The starting design is a 78-residue minibinder that lays two helices against a mostly helical site on an ANTAR domain-containing protein from Actinomycetes. Every structure and binding outcome here is computed, and none is measured.

Target: MDRNEELERQVAQLKSGLEARGRVGIAIGLMMERYHLADEQAFELLVRISQAENRKLKIIAEEIIGGRDVSAGSEGPEA

Starting design: SPIPMDFDVAERADVSMMVRALNVLRVEYKKLKKEGGGEEELKEILKMTEKLIEKLKERGETEKAEKSEKMLKELKAL

Modelled complex:
């Protein structure tokens, strides 16, 4: 991998990390509103779900924001 | 139509998320208790559990709320 490719990879990773922090903040705010949690509680709950499911924090945050990702695969459409 | 607008889908997803969170909190509480975890952290898990149960009740999810209340009693007895 040449130096330009390595730098482009590092920039992409930094941008992705910054975007993930923004989405996590949005998810925390939604959890505070929906579940009447303090901000520390919402963040702690998000982290515990991420750790228990071995999934990145951003992925859990996106599920909260969009309500579309099924991590365990057991929620089918309802009749 | 049996599947109405996005609002109804979002509500079911939100309830599903609460149940998922409650299951995670139950497992984490038991693990932490078994490992001799700090009393303060255990208390925070119980507080979050209670808040989620209250939201289930507010959403009319009586059966899920009752199941979770039974779980909460079991955790407190550990």
């Amino acid at each position: 991998m040449d130096r330009n490719e390595e730098l482009e990879r590092q920039v992409a990773q930094l941008k992705s990390g910054l975007e993930a922090r923004g989405r996590v903040g949005i998810a925390i705010g939604l959890m505070m509103e929906r579940y009447h949690l303090a901000d520390e509680q919402a963040f702690e709950l998000l982290v515990r779900i991420s750790q228990a499911e071995n999934r990145k924090l951003k992925i859990i945050a996106e599920e909260i924001i969009g309500g579309r990702d099924v991590s365990a695969g057991s929620e089918g459409p309802e009749a | 139509s049996p599947i109405p607008m996005d609002f109804d889908v979002a509500e079911r997803a939100d309830v599903s998320m609460m149940v998922r969170a409650l299951n995670v909190l139950r497992v984490e509480y038991k693990k932490l208790k078994k490992e001799g975890g700090g009393e303060e952290e255990l208390k925070e898990i119980l507080k979050m559990t209670e808040k989620l149960i209250e939201k289930l009740k507010e959403r009319g999810e009586t059966e899920k709320a009752e199941k979770s209340e039974k779980m909460l009693k079991e955790l407190k007895a550990l």

On the binder's first helix, M17, A21, V24 and L25 cover a greasy stretch formed by the target's L45, I49, A52 and I64, while R20 forms salt bridges with target E53 and E63. Both binder helices touch the target's Y35 and R48, and the second also runs past target H36, L37 and Q41. Mutations are always in the binder, and each variant is compared with the current lead, initially this design.

Q: Binder V24 rests against target R48, I49 and A52. Would V24I be a predicted gain or loss for binding?

A: A loss. Isoleucine keeps target I49 and A52 but trades R48 for E53, while binder K55 picks up a hydrogen bond to the backbone of target R34. The extra carbon probably fits this spot less well.

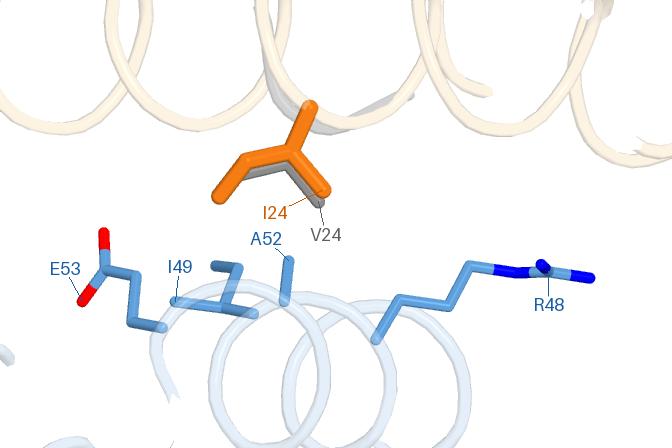
V24I beside target R48, I49, A52 and E53, with the old side chain gray, the new one orange and target residues blue. Throughout, dashed lines are the polar contacts of just the one model drawn; only those that persist from model to model count as bonds in the text.

Q: Binder D14 hydrogen-bonds to target Y35, binder E28 pairs with target R48, and binder E44 hydrogen-bonds to target Q41. How does predicted affinity respond to D14S, E28P and E44L together?

A: It falls sharply, and the binder has no reliable placement. Proline may disrupt the first helix, but the three mutations cannot be judged separately here.

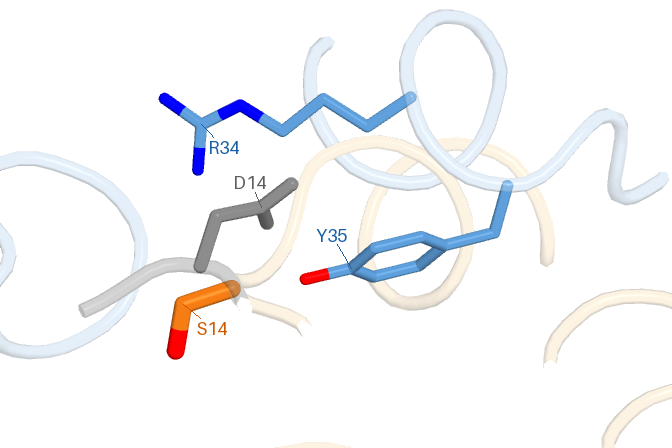
D14S near target R34 and Y35, overlaid on the earlier design's pose.

Q: Take D14S alone, replacing the aspartate that leans on and hydrogen-bonds to target Y35. Would we regret ordering it?

A: Probably, since predicted binding gets worse. Serine only grazes target R34 and Y35, and binder K51 loses its hydrogen bond to the backbone of target H36. Serine seems too short to do the aspartate's job.

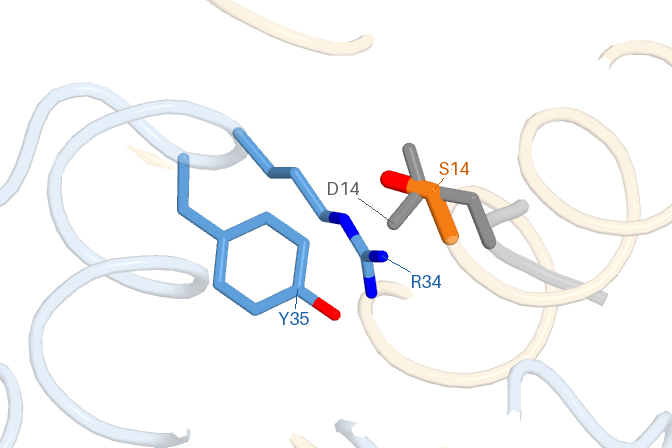
D14S with target R34 and Y35.

Q: Binder E44 hydrogen-bonds to target Q41 but sits near the like charge of target E44. Is E44V predicted to be beneficial, detrimental or neutral?

A: Strongly detrimental. Valine hardly reaches target E44, although binder M48 and K51 gain contacts with target L37 and H36, respectively. A greasy side chain may suit these polar surroundings poorly, but the contacts do not explain so large a drop.

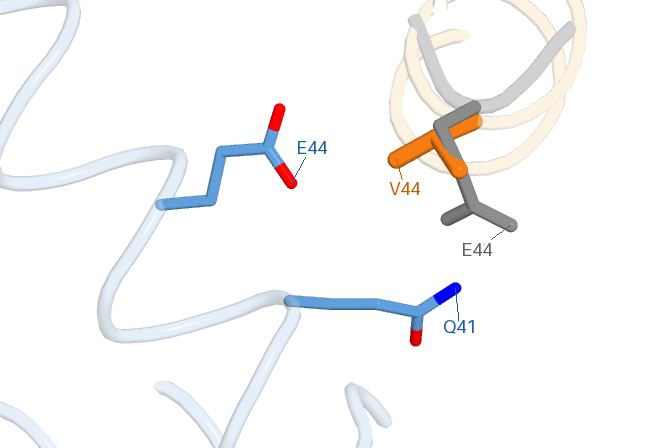
E44V with target Q41 and E44.

Q: Binder D14 bonds to target Y35, binder S16 has no regular partner, and binder K55 lies against target Y35 and H36. Do we label D14S with S16I and K55R a predicted gain, a loss or neutral?

A: A loss. Isoleucine meets target D69, and arginine adds a hydrogen bond to the backbone of target R34. But serine again scarcely touches target Y35, and binder K51 again loses its backbone bond. D14S loses on its own, so it may account for this result.

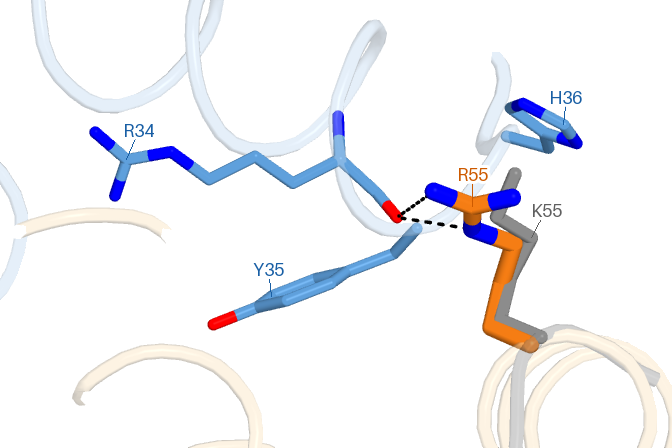
K55R with target R34, Y35 and H36.

Q: Binder M17 contacts target I64. True or false: the M17Y variant is predicted to bind less tightly than the current lead.

A: True, and by a wide margin. No dependable pose emerges. One possibility is that tyrosine brings its polar hydroxyl into a greasy spot with no good hydrogen-bonding partner.

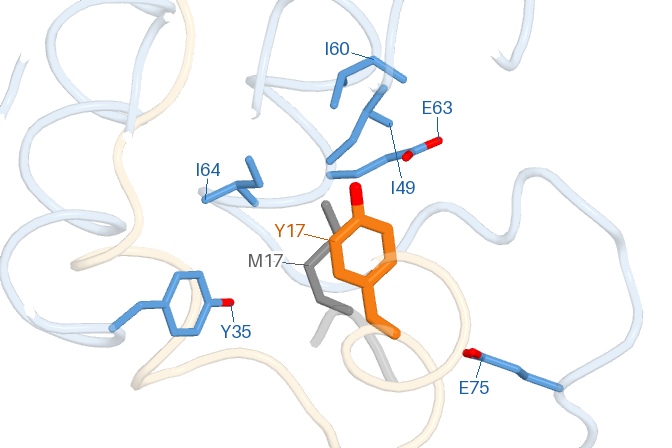
M17Y overlaid on the earlier design's pose, near target Y35, I49, I60, E63 and I64.

Q: Binder E41 forms a salt bridge with target R48 while lying close to target E44. Would E41A be a gain or a loss in the model?

A: A large loss, leaving the binder's position uncertain. Alanine removes both an attraction and a repulsion, and the attraction to target R48 apparently matters more.

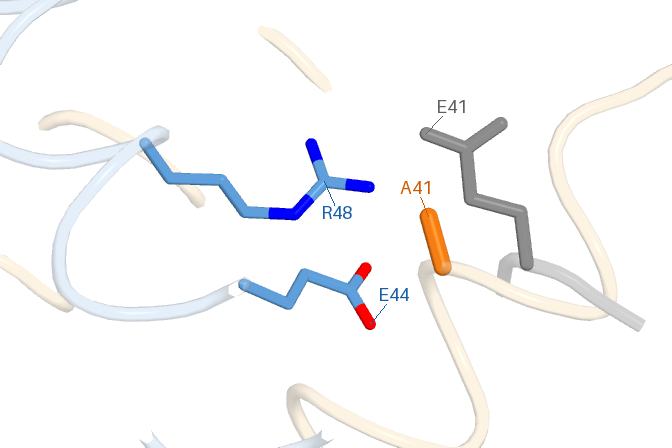
E41A overlaid on the earlier design's pose, with target E44 and R48.

Q: Binder E28 pairs with target R48, binder E44 bonds to target Q41, and binder K55 touches target Y35 and H36. What happens to predicted affinity with E28N, E44N and K55R?

A: It rises, and this variant becomes the current lead. Binder N28 lies against target R48 and hydrogen-bonds to it. Binder N44 gives up the bond to target Q41 but stays polar and sheds the charge facing target E44. Binder R55 keeps the lysine's contacts and adds target R34, bonding to its backbone. Each could help, and none is tested alone.

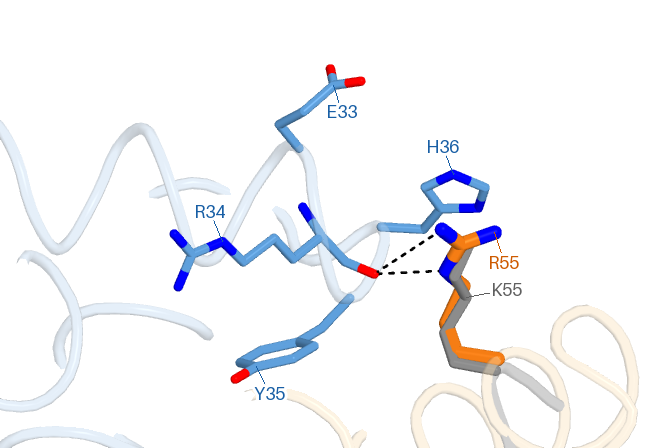
K55R with target E33, R34, Y35 and H36.

Q: In the new lead, binder M48 nestles against target Q41, E44 and L45. Would we regret ordering M48F?

A: Very likely: predicted binding gets much worse, with no trustworthy pose. A rigid ring probably cannot follow a surface that flexible methionine bends to fit.

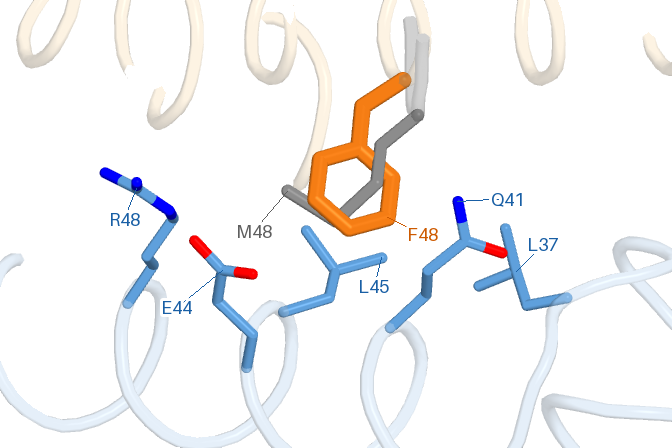
M48F with target L37, Q41, E44, L45 and R48.

Q: Binder K51 lies along target L37 and Q41 and hydrogen-bonds to the latter. Which prediction fits K51Y: beneficial, detrimental or neutral?

A: Detrimental, heavily so. Tyrosine keeps target L37 but loses Q41, and a new hydrogen bond from binder R55 to target H36 does not compensate. Lysine seems to suit the site by pairing a greasy stem with a polar tip.

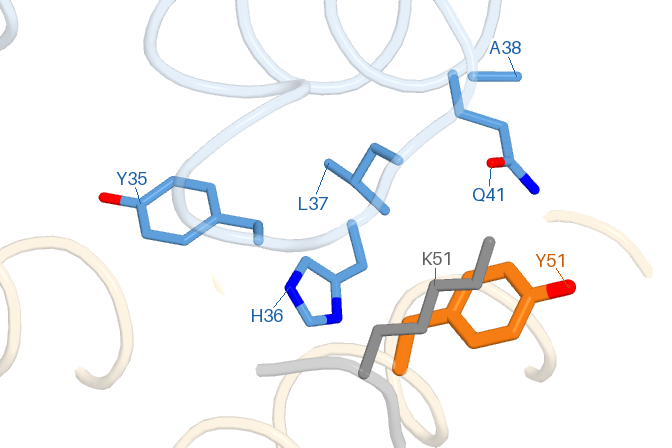
K51Y with target Y35, H36, L37, A38 and Q41.

Q: Binder D14 touches target R34 and bonds to target Y35, while binder A21 and L25 both meet target L45. Is D14L with A21F and L25M a predicted gain, a loss or neutral?

A: A large loss, and the model cannot place the binder with confidence. Leucine cannot make the aspartate's hydrogen bond, and phenylalanine may crowd the space that alanine fills, but the blame cannot be divided.

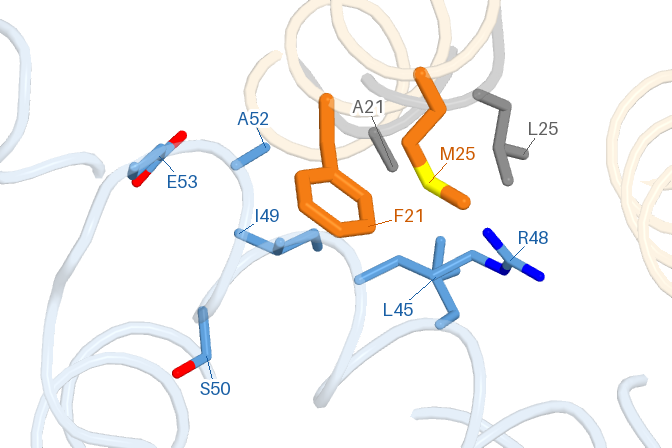
A21F and L25M overlaid on the earlier design's pose, near target L45, R48, I49, A52 and E53.

Q: Binder E41 and I45 both contact target R48, and binder R55 spans target R34, Y35 and H36. True or false: E41K with I45M and R55S is expected to bind less tightly than the current lead.

A: True, far less tightly. Methionine still touches target R48 and serine still bonds to the backbone of target R34, but lysine turns a salt bridge into a repulsion. The binder shifts: its M17 and R20 gain contacts while its M18, V24 and L25 lose some. Given E41A, the charge reversal is the likeliest cause.

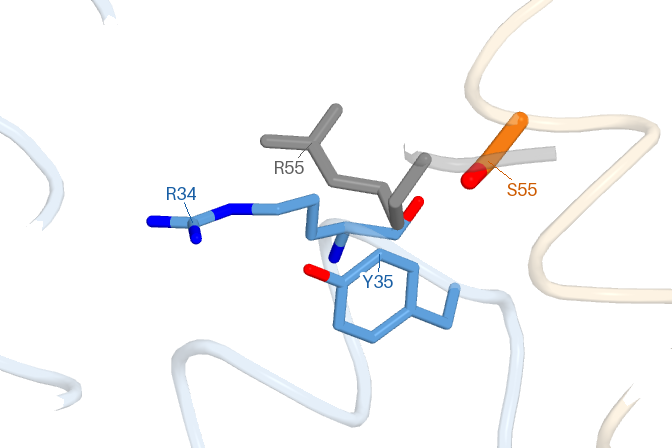
R55S with target R34 and Y35, the old binder overlaid on the new pose.

Q: Binder D14 and L52 both touch target Y35, and binder S16 now hydrogen-bonds to target D69. Would D14S, S16G and L52F be a predicted gain or loss?

A: A large loss, with no convincing pose. Besides the cost already seen for D14S, glycine has no hydroxyl to offer target D69 and may loosen the helix. The share due to phenylalanine is unknown.

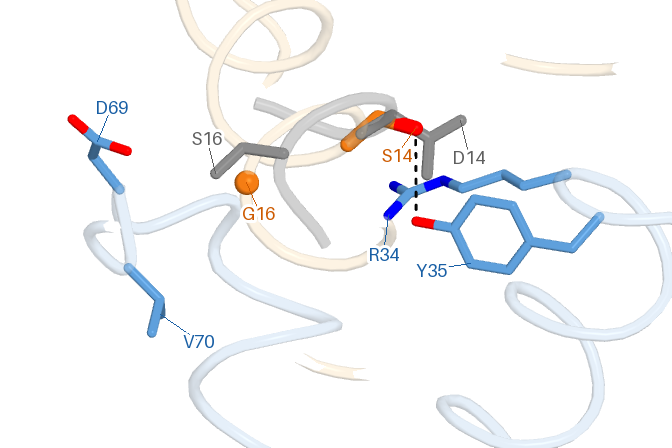
D14S and S16G with target R34, Y35, D69 and V70.

Q: Now combine D14S and L52F, both at contacts with target Y35, with N28D, where asparagine hydrogen-bonds to target R48. How does predicted affinity change?

A: It falls, though less steeply than in the previous variant. Aspartate forms a salt bridge with target R48, but serine only brushes target Y35 and phenylalanine finds no consistent partner. The pose moves, bringing binder M17 onto target Y35 while binder A21, V24 and E41 lose contacts. The new salt bridge apparently cannot offset these changes.

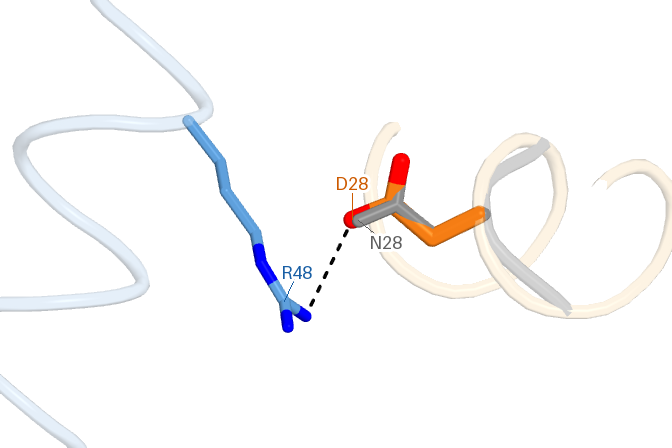
N28D with target R48, the old binder overlaid on the new pose.

Q: Binder M17 still contacts target I64. Is M17F a variant we would regret ordering?

A: No, predicted binding improves, and it becomes the current lead. The ring keeps target I64 and also reaches target M31, Y35 and I49, apparently filling a hydrophobic pocket more fully. Tyrosine differs only by its hydroxyl, which suggests that polarity at the ring's tip troubled M17Y, although that was tested on an earlier lead.

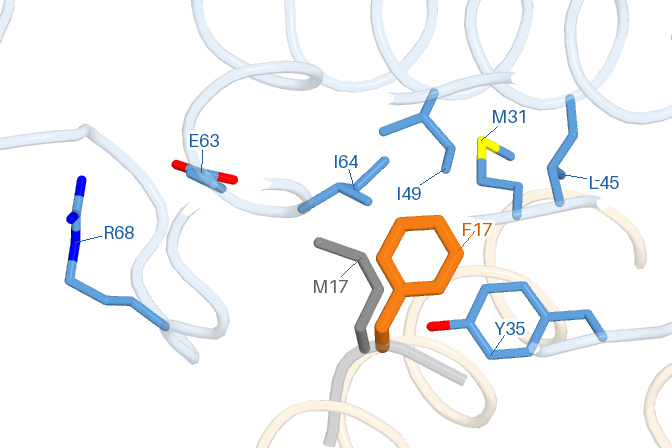
M17F with target M31, Y35, L45, I49, E63, I64 and R68.

Q: Binder E41 pairs with target R48, binder N44 grazes target E44, and binder R55 bonds to the backbone of target R34. Are E41L, N44Q and R55Y together predicted to be beneficial, detrimental or neutral?

A: Severely detrimental, with no settled pose. Leucine cannot form the salt bridge to target R48, which echoes E41A, though the other mutations may contribute.

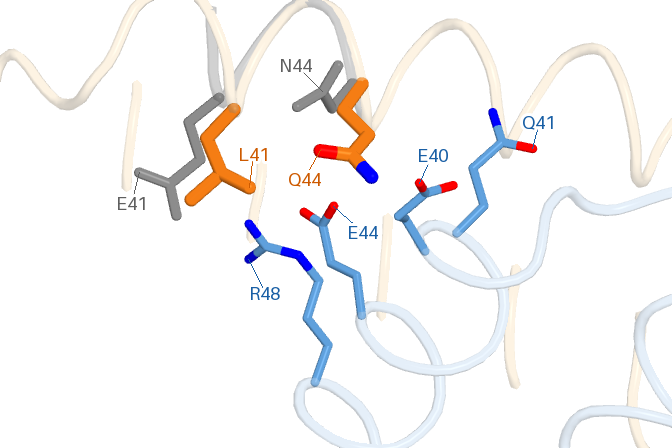
E41L and N44Q overlaid on the earlier design's pose, with target E40, Q41, E44 and R48.

Q: Binder A13 rests on target G67 and R68, binder L32 has no lasting contact, and binder K47 skims target Q41. Is A13L with L32V and K47R a predicted gain, a loss or neutral?

A: Neutral, so the current lead stays. Leucine only lightly touches target G67 and R68, as valine does target R48 and arginine target Q41. These positions probably lie too near the rim to matter much.

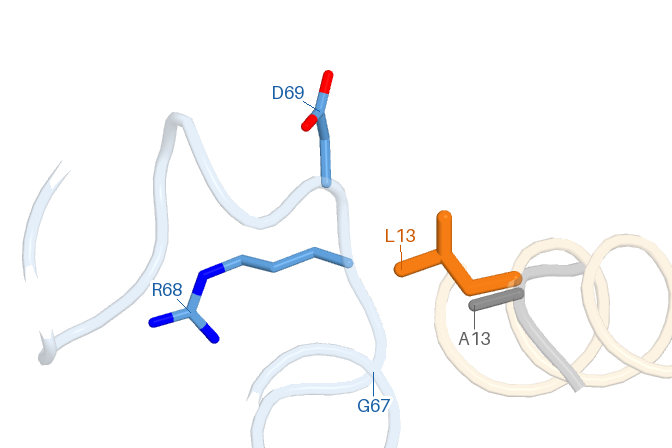
A13L with target G67, R68 and D69.

The best design overall carries M17F, E28N, E44N and K55R. It is predicted to bind far better than the starting design, and its interface is modelled with confidence.

Final design: SPIPMDFDVAERADVSFMVRALNVLRVNYKKLKKEGGGEEELKNILKMTEKLIERLKERGETEKAEKSEKMLKELKAL

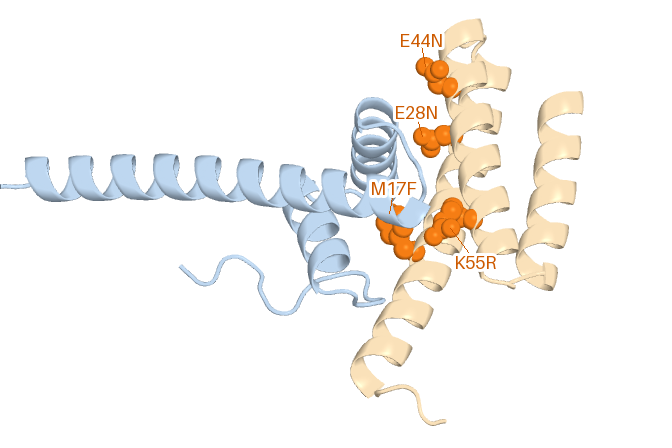
The final complex, with the target pale blue, the binder pale orange and the side chains that differ from the start as orange spheres.

The predictions favor a closely fitted hydrophobic center. Binder position 17 does best with phenylalanine, set among target M31, Y35, I49 and I64. Valine is preferred to isoleucine at binder position 24, and methionine to phenylalanine at 48. Binder A21, L25 and L52 persist, though they are challenged only in combinations.

Around that center, the predictions favor specific polar partners: binder D14 for target Y35 and R34, binder E41 for target R48, and binder K51 for target Q41. Binder N28, N44 and R55 are supported as a set, and the untested R20 keeps its salt bridges to target E53 and E63. The modelled results argue against shortening binder D14, removing the negative charge at 41, placing valine at 44, putting rings at 48 or 51, and adding a hydroxyl to the ring at 17.